# An arginine-lined site on a small RNA 2'-O-methyltransferase

One arginine stood out on the target, a small RNA 2'-O-methyltransferase from Gammaproteobacteria: it projected from a helix into a cluster of aromatic and acidic side chains on a 76-residue minibinder. Every structure and outcome described here was computed, and no affinity was measured.

Target sequence: MDQEQDLHEARLRYALGAVMNSRADSLLDIGCGSGTLLKRAVRQARFRRIVGLEVSGEALAVARRELRDHLHGGEPLELIQGSCLDDPQRLAGFDAAALVETIEHLDPRHLSRLETNLFAHACPGTIVVTTPNREYNVLYGLHQDERRDPDHRFEWDRRRFGAWAHRLARQHGYQVCISGIGEAHPEFGCPTQAARFTRRLVDNAVA

Starting binder: MKKYTLEELKKLVEEFKEYIKKNSDKSEEYQKDLNEMFQKKLEAYNSAKDSEEDQQFILEEFIDQLYDFYKEFKKQ

Here is the predicted structure of the unmutated complex.
């Protein structure tokens, strides 16, 4: 078992844990890939609805095979080929949404469109985001301008991810908690960084 | 850390538009996307007018996003 497989398992545990703690009974997995988060979610016997959204037909073919026992009629799981950028209604109606290792694959010019579709229009009660921590790349032997995966369009340091997450939370009425995932280094942090967004209550002020 | 102004960012956006026109046969598509990016950041900037610190983070975030866009654009 290599360190990347262990790290991905930790990301999935973090994301599902955040969703379960939110009391969500519907989940949208944005960029679900081959369905690794969905495999954990279907075992929870709690979700009224689970949707995996993915643009890659190849990844979805794997997901459909891996999840075949959960794709029969009457089951809560559905897999949809499509983009999170095109139709904001596609993202609506879920208590929780997860973007596990997803945003770094988007074209940077379109990131604001995802933000609008998800935080302004869909507004799920809980949003979970995980993405690489660029500062940790030195521990993988990468130079400053190299990325952990050639398919990543960007990788952010902790300051930039933090600023992005706190801006979205303030702009759209969420609280946010930022965490590291994986083995921590005192200087470089964890290999993965995560943000958990929770909708603020209408009146949560205490006198 | 360098502080930016909204006018400096407007100037950078116009300079990037000119670069796109010279370097892509998809110029109109990229310019539309750049305009959308800028308008969304401007909305966030204006909604944060009660916090100079938040406004500065939004300007810095936009510059970082422009740089990411530029790096991806050059791969074309």

That arginine was the target's R109, and the binder met it and the surrounding basic surface with helices 2 and 3. Each mutant was compared with its parent, the best design up to that point. Below, residues numbered above 100 belong to the target and all others to the binder.

## Helix 2 opposite R167

The first mutation, K41→Y, replaced a binder lysine that lay close to the like charge of target R167. The predictions suggested that this mutant might well bind far more avidly, and it became the parent. The tyrosine lay against R167 and hydrogen-bonded to it, while neighbouring K40 gained contacts with E115, T116 and Q171. Probably a repulsion had been exchanged for an attraction, since aromatic rings are good partners for guanidinium groups.

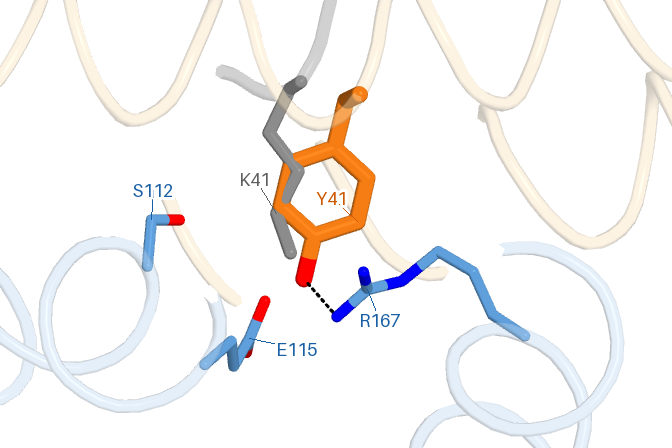
K41→Y beside target S112, E115 and R167, with the old side chain gray, the new one orange and the target's residues blue. Here and below, any dashes link polar atoms that lie close in one sampled model; some don't hold up in repeat predictions, and the text doesn't count them.

## The acidic face of helix 3

D68→E lengthened an aspartate that rested on target P108, hydrogen-bonded to W156 and formed a salt bridge with R160. The predicted outcome, relative to the parent, was a large loss. Glutamate kept only the P108 contact. The charge was the same, so the extra methylene presumably carried the carboxylate out of register.

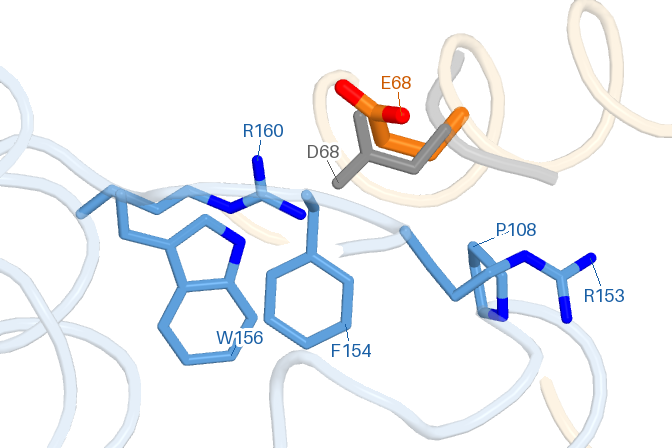
D68→E with target P108, R153, F154, W156 and R160.

E72→K reversed the charge of a residue that lay against target P108 and R153, ion-paired with the latter and sat near D107. According to the model, it sharply decreased binding. The mutant could not be placed reliably on the target, so its contacts were unknown, but a lysine facing R153 would plausibly turn attraction into repulsion.

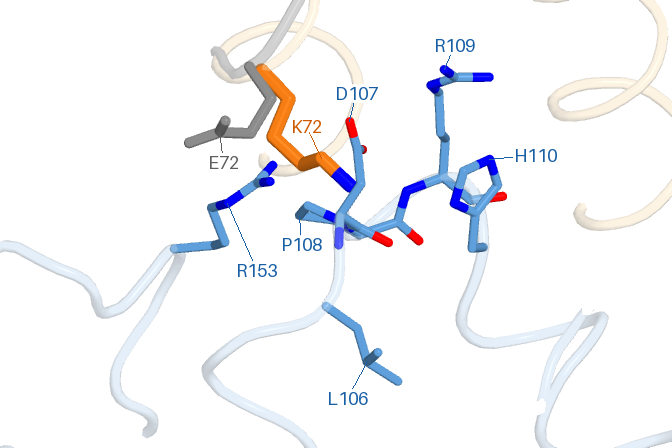
E72→K laid onto the parent's pose, with target D107, P108, R109 and R153.

E61→S shortened a glutamate that ran alongside target R167 and formed a salt bridge with it. The computed consequence for complex formation was a large loss. Again no trustworthy binding mode emerged. Serine probably lacked both the reach and the charge to hold the arginine.

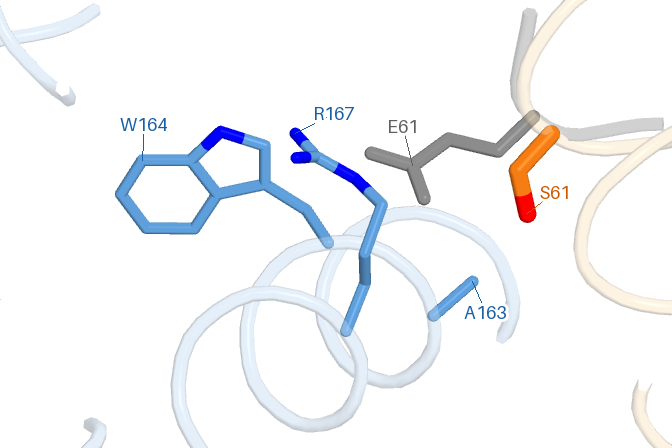
E61→S with target A163, W164 and R167.

## Around R109, R159 and R160

Y30→Q removed a ring that leaned on target R109. The mutant was predicted to bind less avidly. Glutamine only grazed the arginine, D33 lost its hold on R109, and E36 lost its salt bridge to R113. The cost may have come from this disturbance of the neighbouring ion pairs.

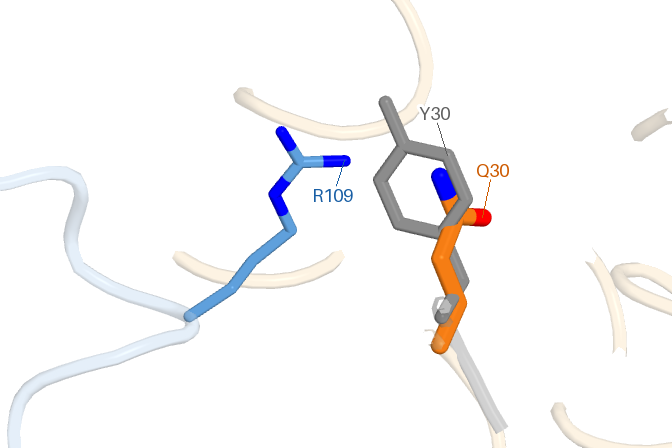
Y30→Q with target R109.

F57→W enlarged a helix 3 residue that had no consistent contact with the target. Against the parent, the predicted outcome was a loss. The indole reached R159, while K40 lost its hydrogen bond to T116. The extra bulk may have shifted the binder, though the contacts gave no clear explanation.

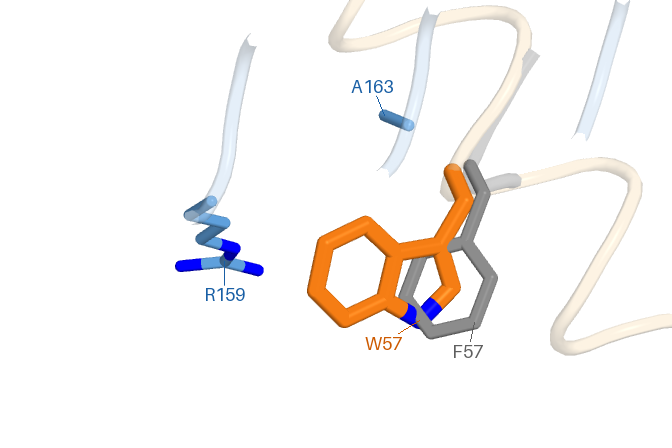
F57→W with target R159 and A163.

D64→N neutralized an aspartate that lay against target R160. In the model, this left binding essentially unaffected. Asparagine made the same contact, which suggested that the charge was dispensable here.

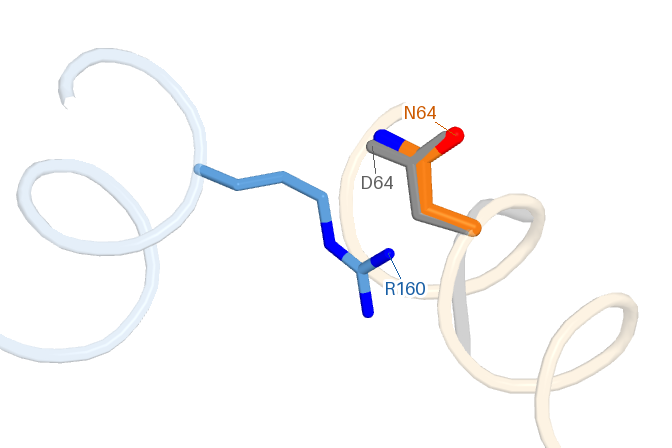
D64→N with target R160.

## Helix 2 opposite S112 and Q171

K40→N replaced a lysine that stretched across target S112, E115 and Q171, hydrogen-bonded to T116 and H172, and shared a backbone hydrogen bond with Q171. The modelled consequence was a gain, and this mutant became the parent. Asparagine hydrogen-bonded to S112, E115 and Q171 and kept the backbone bond, while A44, A48 and I58 settled against Q171, R170 and R167, respectively. A short amide, able to both donate and accept, probably fitted this polar patch more snugly.

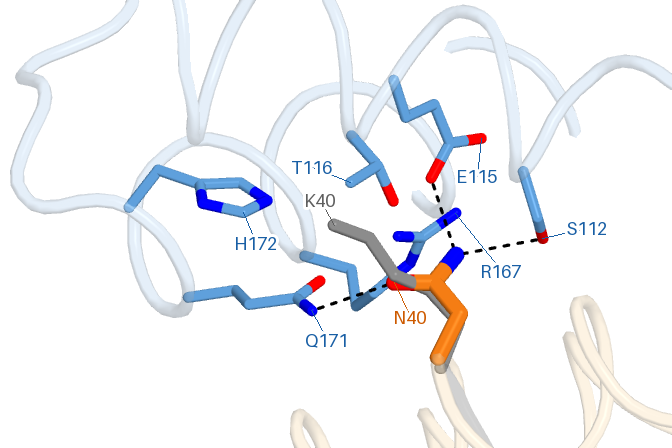
K40→N with target S112, E115, T116, Q171 and H172.

E43→R changed a glutamate that hydrogen-bonded to target Q171. By prediction, the mutant might well bind just as before. Arginine merely brushed T116 and Q171, so the original bond seemed to contribute little.

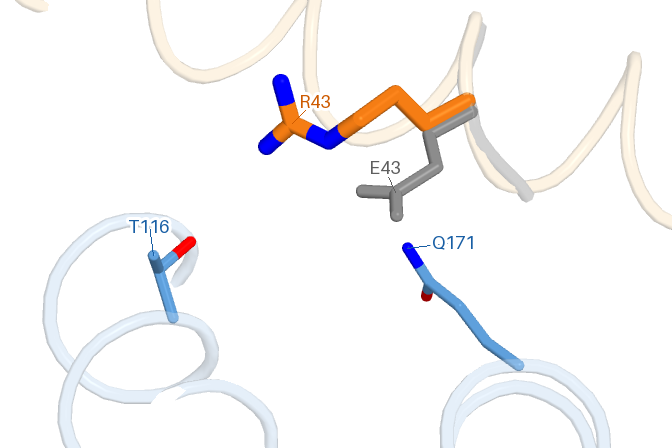
E43→R with target T116 and Q171.

## From R170 across to W156 and R109

D54→F put a ring in place of an aspartate that touched target R170 and ion-paired with it. The computed outcome was a wash. Phenylalanine lay against both R167 and R170, and that contact may have made up for the missing salt bridge.

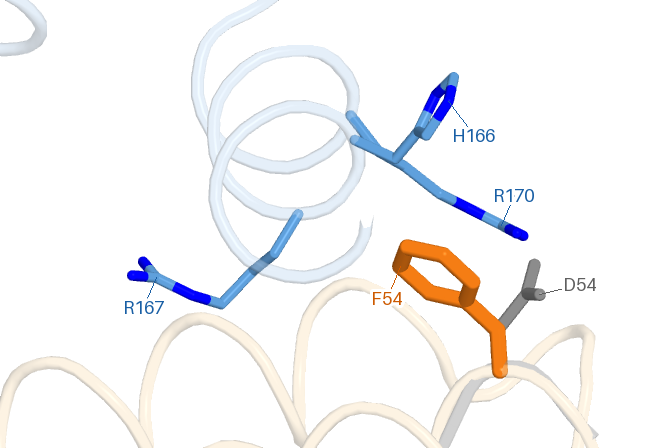
D54→F with target H166, R167 and R170.

Q65→A trimmed a glutamine that only skimmed target L111, W156, R160 and W164. According to the model, binding was about the same. Alanine kept a faint contact with R160, and D64 lost its salt bridge to that arginine. The glutamine had apparently been doing little.

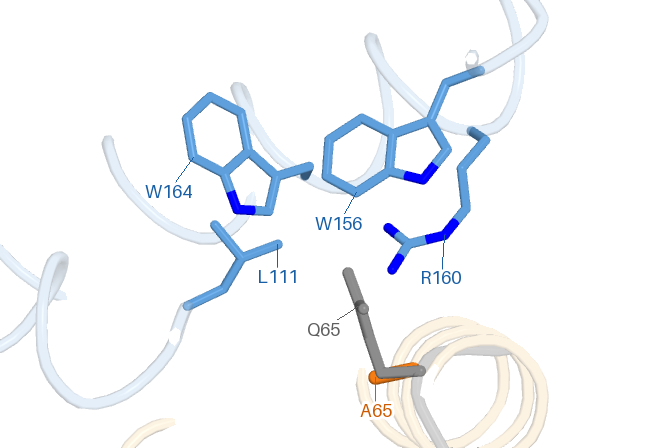
Q65→A with target L111, W156, R160 and W164.

S51→D added a charge to the binder loop between helices 2 and 3, where serine grazed target R170. The predicted effect on complex formation was negligible. Aspartate found no stable partner, probably because it sat too far out at the rim.

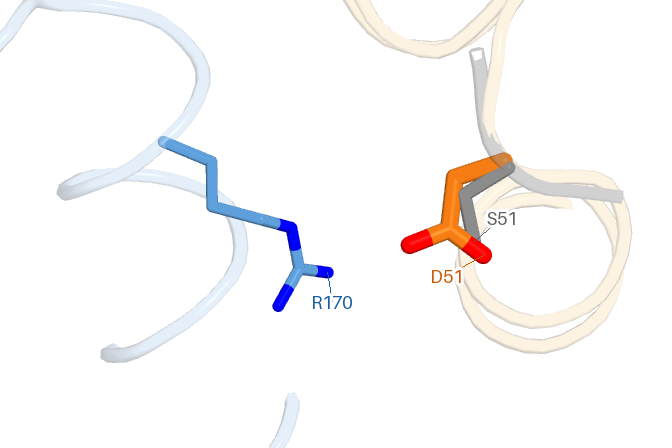
S51→D with target R170.

D68→E was then made in the parent carrying N40, where the aspartate rested on target P108 and ion-paired with R160. The mutant was expected to bind far less avidly. Glutamate touched P108 and F154 but again missed R160, and N40 lost its hydrogen bonds to E115 and Q171. In both backgrounds, side-chain length seemed to matter here.

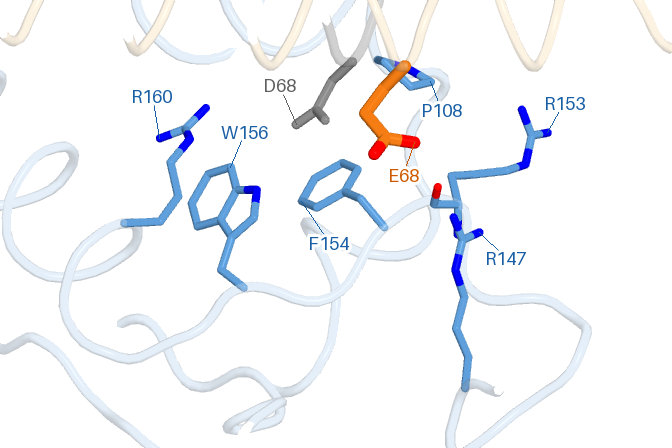
D68→E with target P108, F154, W156 and R160.

Y30→V put a small branched residue where the tyrosine leaned on target R109. Compared with the parent, the predicted result was a wash. Valine hardly reached the arginine, but D33 kept its salt bridge and added a hydrogen bond to H110. The ring itself thus seemed dispensable. Glutamine may have fared worse because it unsettled D33, although the two mutants had different parents.

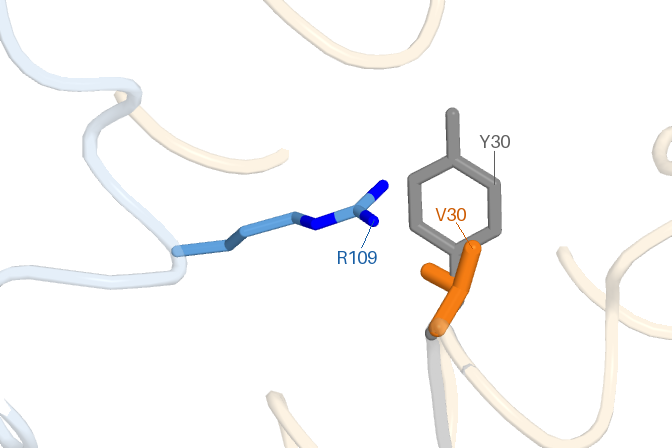
Y30→V with target R109.

## Helix 3 from R160 to R167

Q65→S shortened the glutamine that lightly touched target L111, W156, R160 and W164. The model showed binding to be largely unaffected. Serine hydrogen-bonded to R160, but as with alanine, the side chain at this position seemed to matter little.

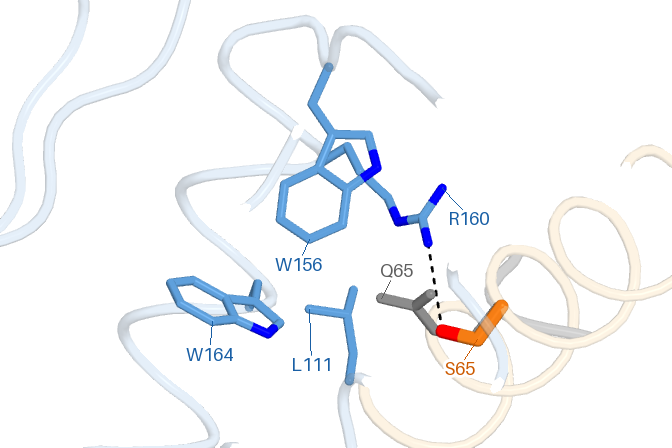
Q65→S with target L111, W156, R160 and W164.

D64→E extended an aspartate that, in this parent, lay against target R160 and ion-paired with both R159 and R160. It made no appreciable difference to predicted complex formation. Glutamate kept both salt bridges and added a backbone hydrogen bond with R160. Together with the asparagine mutant, this pointed to a forgiving position.

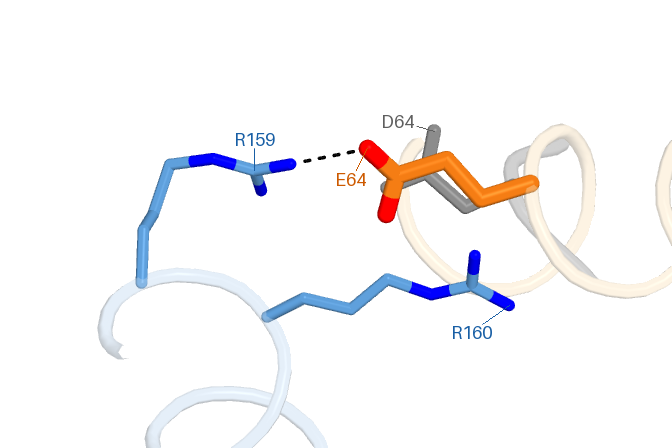
D64→E with target R159 and R160.

I58→E introduced an acid where isoleucine sat against target R167. The prediction was for much less avid binding. Glutamate kept that contact and formed salt bridges with R167 and R170, but N40 lost its hydrogen bonds to E115 and Q171. Set between the binder's D54 and E61, the new carboxylate may have crowded like charges and pulled helix 2 out of position.

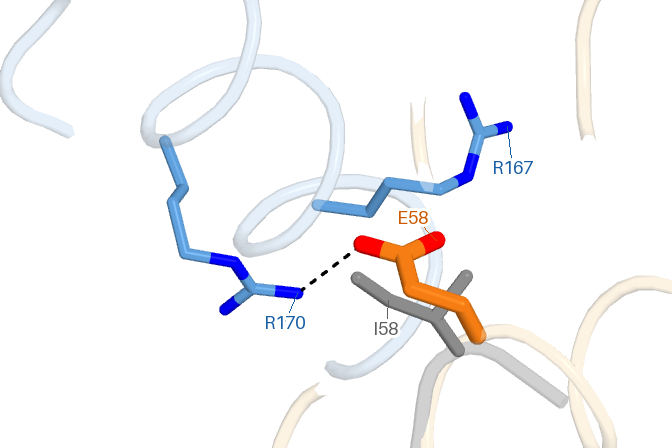
I58→E with target R167 and R170.

## Helix 2 beside R170

A48→S added a hydroxyl to an alanine that touched target R170. The computed outcome against the parent was a wash. Serine hydrogen-bonded to R170 while I58 lost contact with R167, and the two changes may have cancelled.

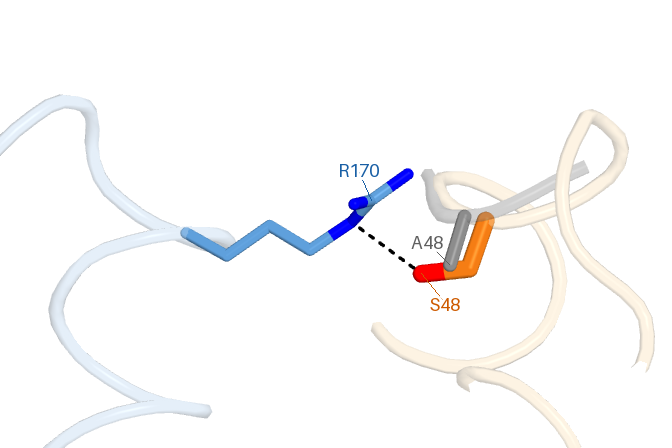
A48→S with target R170.

## The whole interface

The best design carried K40→N + K41→Y. It was predicted to bind far better than the starting binder, and its interface was modelled with confidence.

Final binder: MKKYTLEELKKLVEEFKEYIKKNSDKSEEYQKDLNEMFQNYLEAYNSAKDSEEDQQFILEEFIDQLYDFYKEFKKQ

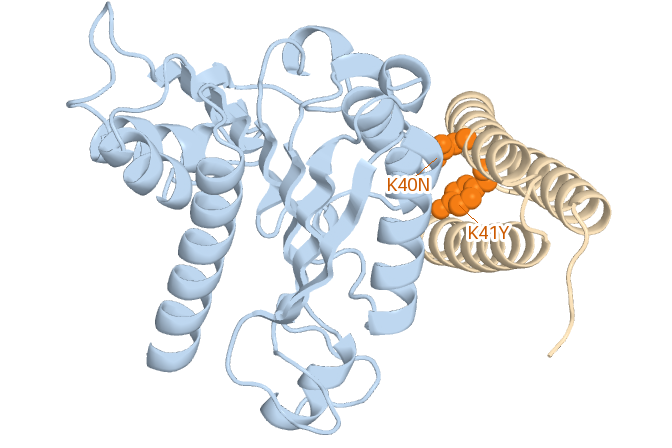
The final complex, with the target pale blue, the binder pale orange and the side chains of K40→N + K41→Y as orange spheres.

On helix 2, the predictions favored tyrosine over lysine at binder position 41, against target R167, and a short amide at 40, among S112, E115 and Q171. On helix 3, they favored glutamate at 61 for R167, aspartate specifically at 68 for R160, glutamate at 72 for R153, and nonpolar isoleucine at 58. D33 and E36 paired with R109 and R113 but were never mutated. Position 30 accepted tyrosine or valine, and positions 43, 48, 51, 54, 64 and 65 tolerated the changes tried.

The models argued against lysine opposite R167 or R153, serine at 61, a longer acid at 68, tryptophan at 57 and glutamine at 30. Basic as this surface was, an extra acid did nothing at 51 and was strongly disfavored at 58. The predictions favored keeping the well-placed carboxylates and fitting neutral side chains beside them.